Scientist: An arginine near the end of a helix marks this site on Stage V sporulation protein S, from the Terrabacteria group.

The target sequence is: METLRVSGKSRPNAVAGAIAALIRTEGQLEVQAIGPAAVNQAVKALAIARSYLEGDHLDLTAQPAFVKLDLESEERTALKFVVLAHTPVR

The starting nanobody is: EVQLVESGGGLVQPGRSLTLSCAASGFTSSINAMGWYRQAPGKQRELVAAISSSFTYYADSVKGRFTISRDNAKNSIYLQMNSLRPEDTALYYCAAIEYGSGFKKYWGQGTQVTVSS

In silico complex, binder last:
């Protein structure tokens, strides 16, 4: 599963482009965010990616979970989003 | 039967260009997305570029050097690779995705690109 790490400085439109590309090609990805600014950008990017996917008759679901990350000398608690492709029924 | 046929790989010198082609056939519905992946020896396969009707994507390592394009009439995609570097050496795979009743992904056999000084 591909992993995207988002920072508080990430641009939501650019991250959304990567999310949409990976959903279209892998059908899934994990998005990781450490801290509230990164989480905000990740959620915005997920929402924008849904708009990009609409023209292809695709959507996504995202399941948040806590994750512990080893960052050299420290363990940090972060959020991850397990993102899956969804084919809407019409 | 779904088939993906890659072509255009080869040996080139650093700084030169190469164009990869991938033709898709045998789909029962329209292909929804296509992309290029690469795998260097001892490394994980990575997405290089992808294209759909509404979006293009490039990995950071190839932005500004590689261009993906699509010919819908031929159900084909291309990868124009400019300013090639030794680190671009890899087996390049075409992939196609049908969204139909299930999420289905199809792979080509790969075409070797070697960038050597």
């Amino acid at each position: 599963m591909e992993t995207l790490r988002v920072s508080g400085k990430s641009r939501p439109n650019a991250v959304a482009g990567a999310i949409a590309a990976l959903i279209r090609t892998e059908g899934q990805l994990e998005v990781q965010a450490i801290g509230p600014a990164a989480v905000n950008q990740a959620v915005k990017a997920l929402a924008i990616a849904r708009s990009y996917l609409e023209g292809d008759h695709l959507d996504l679901t995202a399941q948040p979970a806590f994750v512990k990350l080893d960052l050299e000398s420290e363990e940090r608690t972060a959020l991850k989003f397990v993102v899956l492709a969804h084919t809407p029924v019409r | 039967e779904v088939q993906l046929v890659e072509s255009g790989g080869g040996l080139v010198q650093p700084g030169r260009s190469l164009t990869l082609s991938c033709a898709a056939s045998g789909f029962t519905s329209s292909i929804n997305a296509m992309g290029w992946y690469r795998q260097a020896p001892g490394k994980q396969r990575e997405l290089v570029a992808a294209i759909s009707s509404s979006f293009t994507y490039y990995a950071d390592s190839v932005k500004g050097r590689f261009t993906i394009s699509r010919d819908n009439a031929k159900n084909s995609i291309y990868l124009q690779m400019n300013s090639l570097r030794p680190e671009d050496t890899a087996l390049y795979y075409c992939a196609a995705i049908e969204y139909g009743s299930g999420f289905k992904k199809y792979w080509g056999q790969g075409t070797q690109v070697t960038v050597s000084s």

Numbering each chain sequentially, how do they meet?

Colleague: That arginine, target R24, lies against binder F55 in CDR2 and Y99 and F103 in CDR3. Binder Y37 and K105 make polar contacts with the neighboring target T25 and E26. All structures and shifts in binding here are computed, with no measurement to confirm them.

Scientist: The best design so far is the incumbent. Would I97S disrupt its binding?

Colleague: Yes, predicted binding is weaker. In CDR3, I97 rests against target T25, and the serine design has no reliable placement. Losing that nonpolar bulk probably costs more than a hydroxyl can repay.

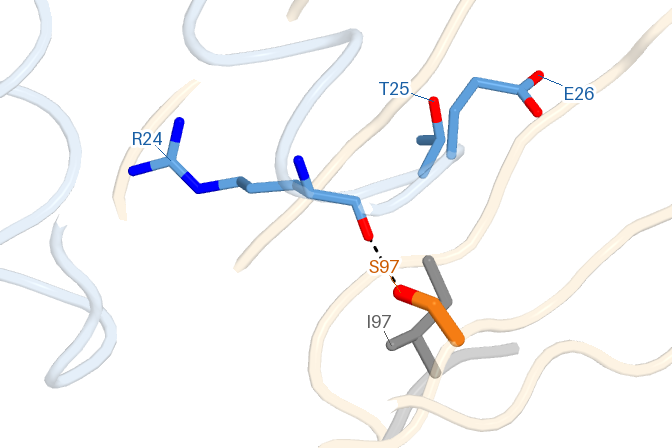
I97S beside target R24, T25 and E26, with the old side chain gray, the new one orange and target residues blue. These views use one predicted model apiece and draw its polar contacts as dashes; some don't hold up in repeat predictions, and the text doesn't count them.

Scientist: I claim that A33W, S54L and I97Q together bind about as well as the incumbent. True or false?

Colleague: False; they are predicted to bind worse. Binder A33 in CDR1 has no steady contact, S54 hydrogen-bonds to target D56, and I97 meets target T25. Leucine cannot keep that hydrogen bond, but the new arrangement is uncertain and no single replacement can be blamed.

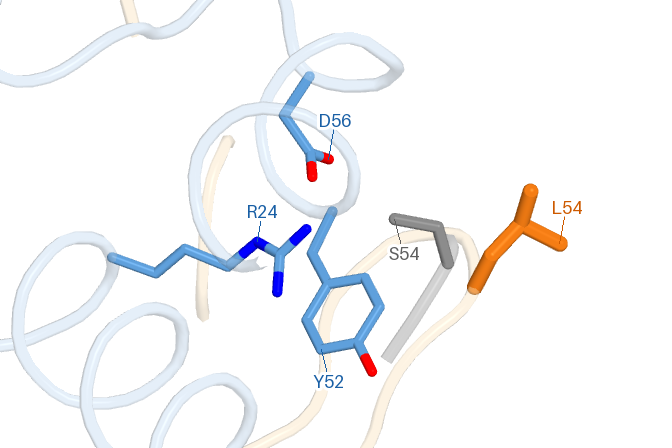
S54L laid onto the earlier design's pose, with target R24, Y52 and D56.

Scientist: Does I97W with K105N compromise binding?

Colleague: Yes, the prediction is worse, with no dependable pose. Binder K105 forms a salt bridge with target E26 and a hydrogen bond to the T25 backbone. Asparagine is shorter and uncharged, while tryptophan may crowd the space I97 occupies.

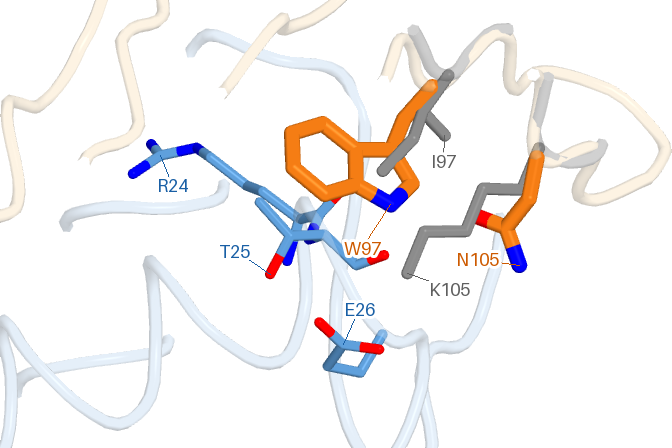
I97W and K105N laid onto the earlier design's pose, with target R24, T25 and E26.

Scientist: Tell me whether combining S54D, F55N and Y99W hurts or helps.

Colleague: Neither; predicted binding is about the same, so the incumbent stays. Binder D54 loses serine's bond to target D56, and N55 touches target G17 and Y52 instead of A21 and R24. Binder W99 hydrogen-bonds to the target R24 backbone and lies against G27, L58 and A85. Gains and losses may cancel.

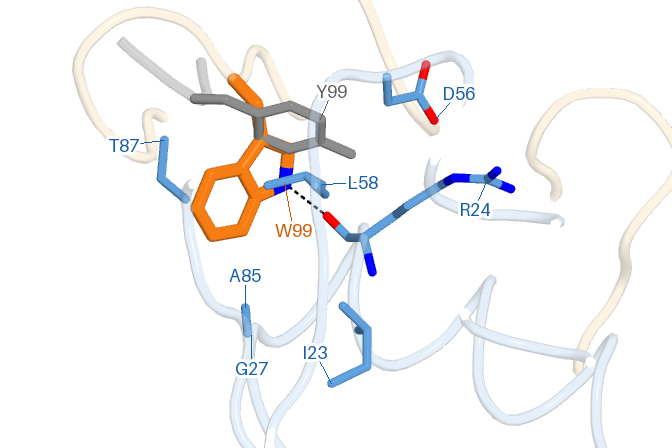
Y99W among target I23, R24, G27, D56, L58, A85 and T87.

Scientist: Would S53G, Y57H and K105R disrupt binding?

Colleague: Yes, modelled binding suffers, and the placement is unclear. In CDR2, Y57 covers target A18 and A21, small nonpolar residues that may suit histidine less. Arginine keeps the charge of binder K105 but changes its geometry, and glycine loosens the loop. Their effects cannot be separated.

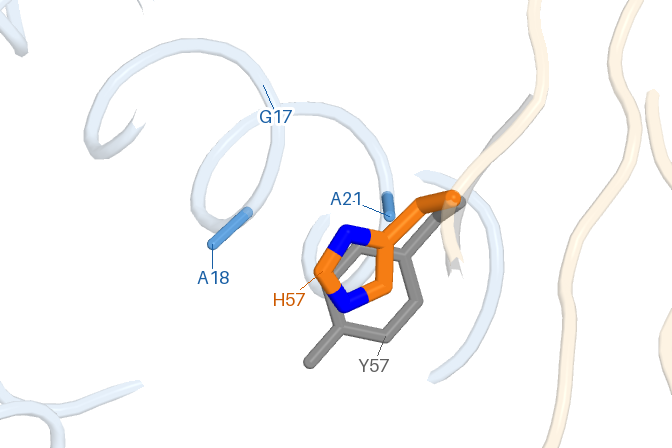
Y57H laid onto the earlier design's pose, with target G17, A18 and A21.

Scientist: Suppose I say S52A with F55Y matches the incumbent. Is that true?

Colleague: No, it is expected to bind worse. Binder S52 only grazes target D56, while F55 lies on target A21 and R24. An added ring hydroxyl may be awkward to bury there, though the design yields no trustworthy structure to check.

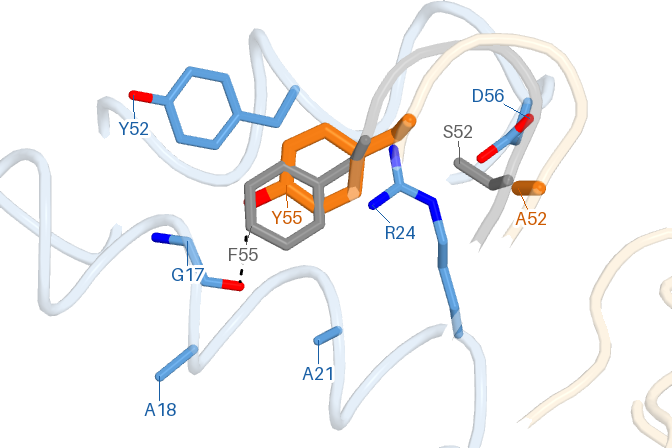
F55Y and S52A with target G17, A18, A21, R24, Y52 and D56.

Scientist: Does Y99W alone compromise binding?

Colleague: No, it is a predicted improvement and becomes the incumbent. Like tyrosine, binder W99 sits against target R24, D56 and L58, but it adds a hydrogen bond to the R24 backbone. The indole offers a broad face and an NH donor, which plausibly suit a helix end, where backbone carbonyls are often free.

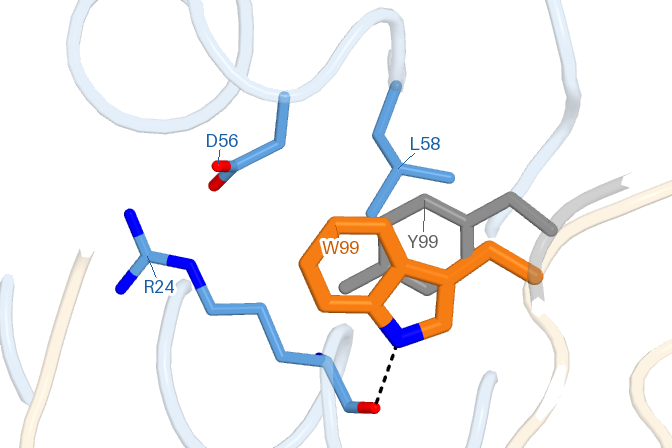
Y99W with target R24, D56 and L58.

Scientist: With W99 carried forward, do Y57F, G100P and F103E hurt or help?

Colleague: They hurt badly in the prediction, leaving no clear pose. In the incumbent, Y57 touches target A21, G100 has no steady partner, and F103 covers target R24, G27, L58 and A85. Glutamate would put charge on a largely nonpolar patch, and proline could distort CDR3, but neither is isolated here.

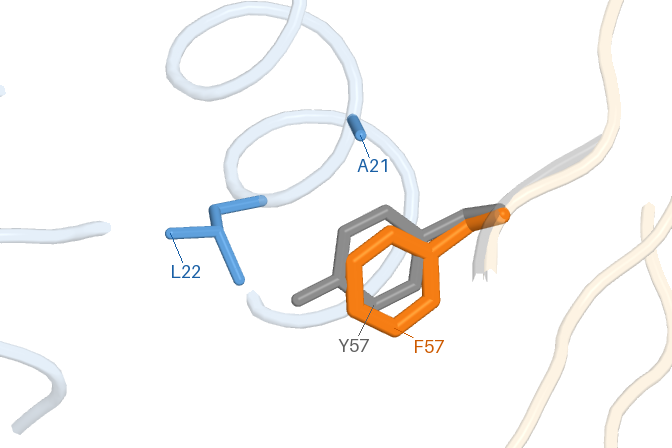
Y57F laid onto the earlier design's pose, with target A21 and L22.

Scientist: Would N32D disrupt binding?

Colleague: Yes, predicted binding falls sharply. Binder N32 in CDR1 has no lasting target contact and the new design cannot be placed reliably, so contacts do not explain this. Repulsion from the site's acidic residues is one possibility.

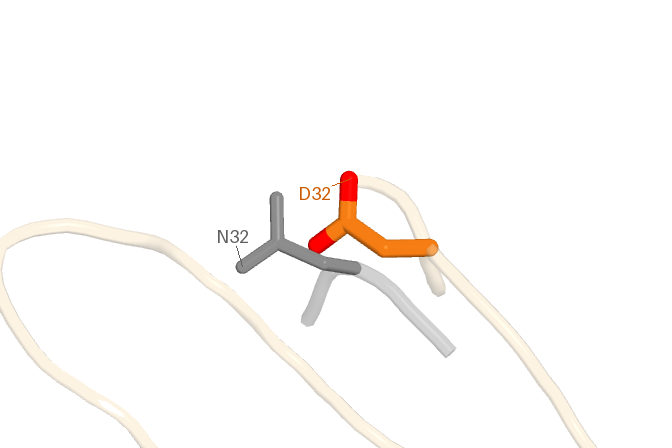
N32D, with no target residue close enough to be drawn.

Scientist: True or false: a design with A33G, S52A and I97T binds about like the incumbent?

Colleague: False; it is predicted to bind far better, and all three replacements carry forward. Binder T97 keeps isoleucine's contact with target T25 and adds a hydrogen bond to its backbone. Binder A52 now meets target R24, and G33 brushes R24 and T25. The pose shifts, bringing binder L47 against target E2 and E26 and binder A50 against T25, while S54 loses its bond to target D56. Smaller side chains may let the helix settle differently, but the credit belongs to the set.

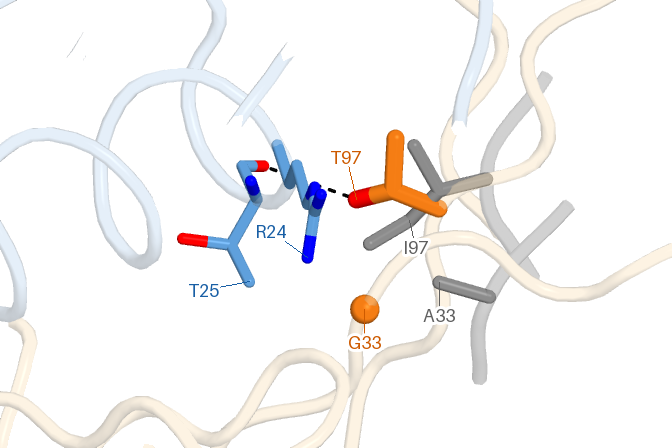
I97T and A33G with target R24 and T25.

Scientist: Does F55A compromise binding relative to this new incumbent?

Colleague: Yes, the computed loss is large. Binder F55 now spans target G17, A20, A21 and Y52, whereas alanine reaches only G17. Binder W99 also loses target G27 and A85. The ring seems to fill the space above the helix's small residues.

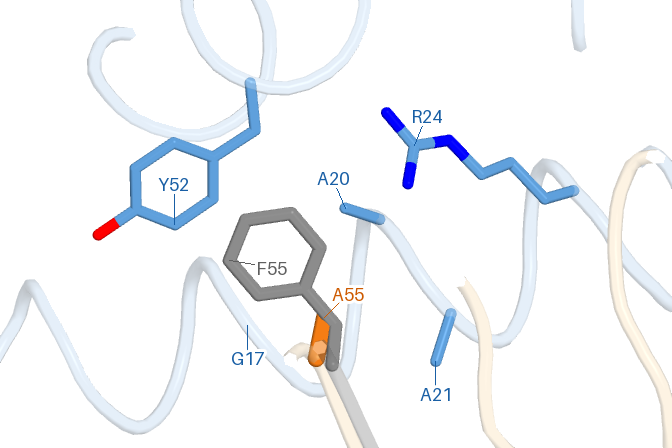
F55A with target G17, A20, A21, R24 and Y52.

Scientist: Say whether S53G with F103K hurts or helps.

Colleague: It helps predicted binding, and both join the incumbent. Binder F103 leans on target T25 and E26, while K103 hydrogen-bonds to the E26 backbone. Binder position 53 only skims target R24 either way. Elsewhere, N32 gains a hydrogen bond to target D56, the A52 backbone gains one to target R24, and Y57 reaches target E2. Glycine may let CDR2 adjust, and lysine may suit the nearby acid, but their shares are unknown.

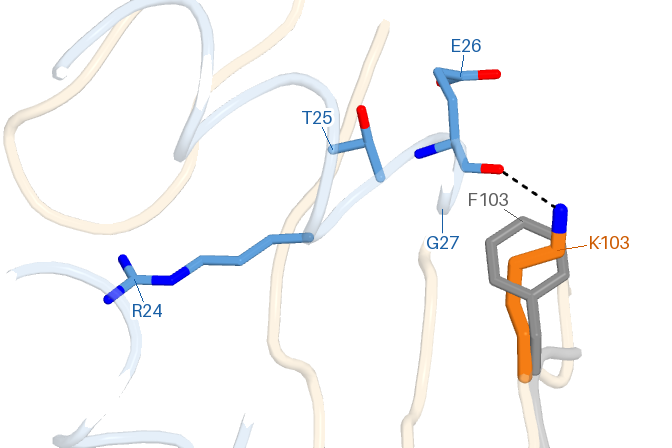
F103K with target R24, T25, E26 and G27.

Scientist: Would N32Q, T97Y and S101L disrupt binding?

Colleague: Yes, severely, by prediction, and no convincing arrangement emerges. Binder N32 bonds to target D56, T97 fits against target R24 and T25, and S101 hardly reaches target T87. All three replacements add bulk, which could spoil the close fit at 32 or 97.

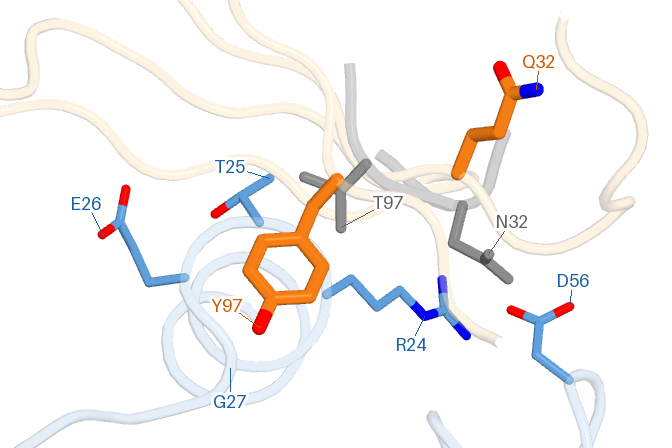
T97Y and N32Q with target R24, T25, E26, G27 and D56.

Scientist: My claim is that T97I, S101G and K103I leave binding about equal. True or false?

Colleague: False; modelled binding is far worse, and the pose is unresolved. Binder T97 and K103 hydrogen-bond to the target backbone at T25 and E26, respectively, which isoleucine side chains cannot do. That is a plausible cause, although G101 may also loosen CDR3.

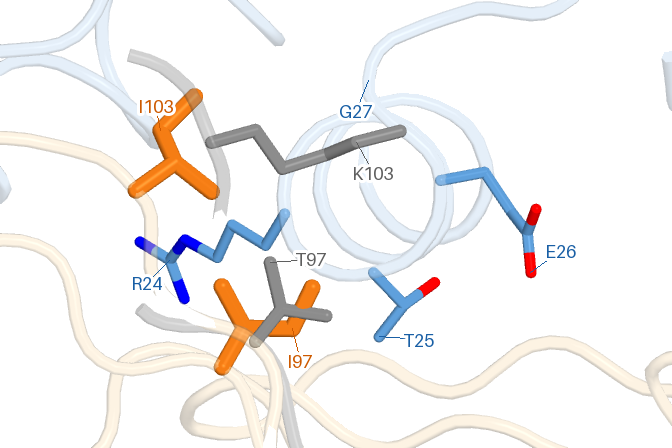
T97I and K103I with target R24, T25, E26 and G27.

Scientist: Does A52S compromise binding?

Colleague: Yes, restoring serine weakens predicted binding. Binder S52 keeps alanine's contacts with target A21 and R24, including the bond from its own backbone, and even adds a hydrogen bond to R24. The contacts therefore do not explain the loss. Perhaps stripping water from the hydroxyl costs more than the bond returns.

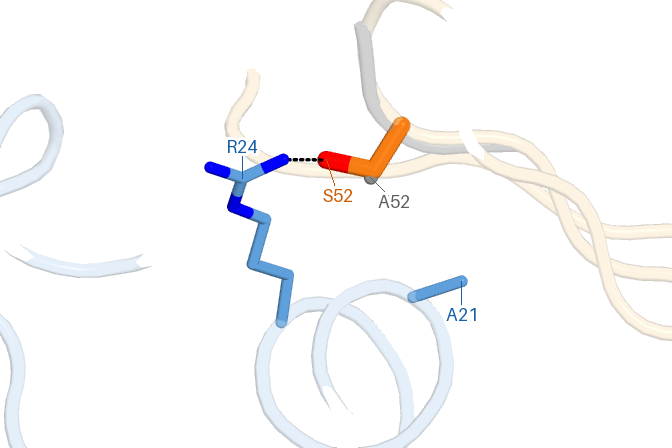
A52S with target A21 and R24.

Scientist: On the present incumbent, does F55A hurt or help?

Colleague: It hurts again in the prediction, though less dramatically. Binder F55 covers target G17, A20 and Y52, and alanine retains only G17. A loss in both backgrounds suggests that the ring's packing matters.

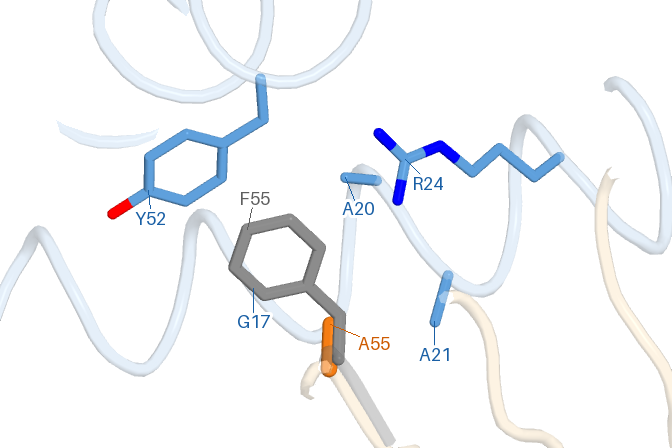
F55A beside target G17, A20, A21, R24 and Y52.

Scientist: Would G33N with Y57M disrupt binding?

Colleague: Yes, a large loss is predicted, without a credible placement. Binder G33 just brushes target T25, so asparagine may lack room. Binder Y57 lies across target E2, L4 and L22, where flexible methionine may be a poor substitute for a flat ring.

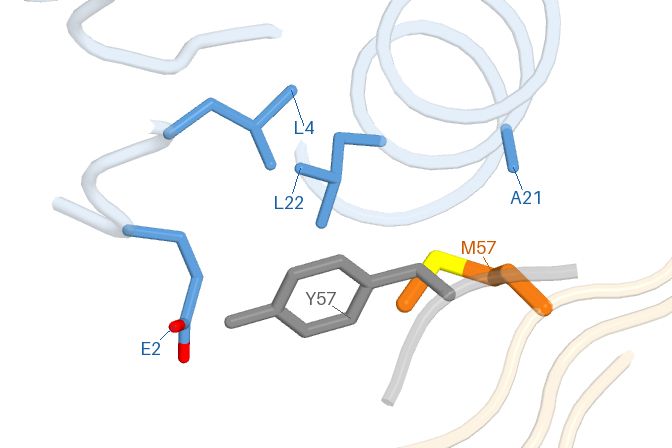
Y57M with target E2, L4, A21 and L22.

Scientist: True or false: N32Y, G33R and F55G together match the incumbent?

Colleague: False; expected binding is far worse, and the geometry is uncertain. The design removes the binder amide that bonds to target D56 and the ring that covers target G17, A20 and Y52, and it puts a long charged side chain at 33. Any of these could contribute.

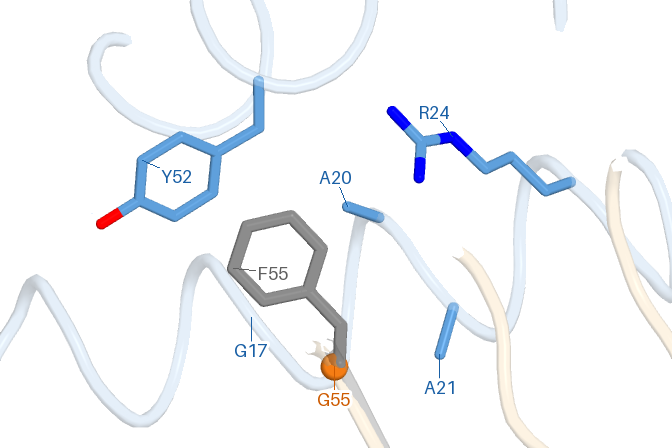
F55G laid onto the earlier design's pose, with target G17, A20, A21, R24 and Y52.

Scientist: Which design is best overall?

Colleague: The one carrying A33G, S52A, S53G, I97T, Y99W and F103K. It is predicted to bind far better than the start, with a confidently modelled interface.

Its sequence is: EVQLVESGGGLVQPGRSLTLSCAASGFTSSINGMGWYRQAPGKQRELVAAIAGSFTYYADSVKGRFTISRDNAKNSIYLQMNSLRPEDTALYYCAATEWGSGKKKYWGQGTQVTVSS

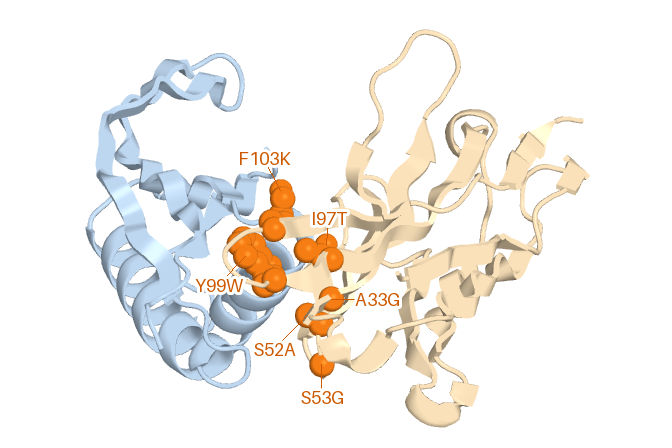
The whole final complex, with the target pale blue, the binder pale orange and side chains that differ from the start as orange spheres.

Scientist: So what does this target want from a binder?

Colleague: The predictions favor hydrogen bonds to the target backbone at the helix end: binder W99 to R24, T97 and K105 to T25, and K103 to E26. Target E26 also pairs with binder K105 and framework Y37, and target D56 with a neutral amide at binder 32.

Alongside these, they favor aromatic cover, with binder F55 over target G17, A20 and Y52, and binder Y57 over target E2, L4 and L22. Small residues appear to suit binder 33, 52 and 53. Single replacements support N32, A52, F55 and W99, while the case for G33, G53, Y57, T97, K103 and K105 rests on combinations.

The predictions argue against aspartate at binder 32, serine at 52 or 97, and removing the ring at 55. Less directly, they also disfavor bulky residues at 33 or 97 and giving up the CDR3 side chains that bond to the target's backbone.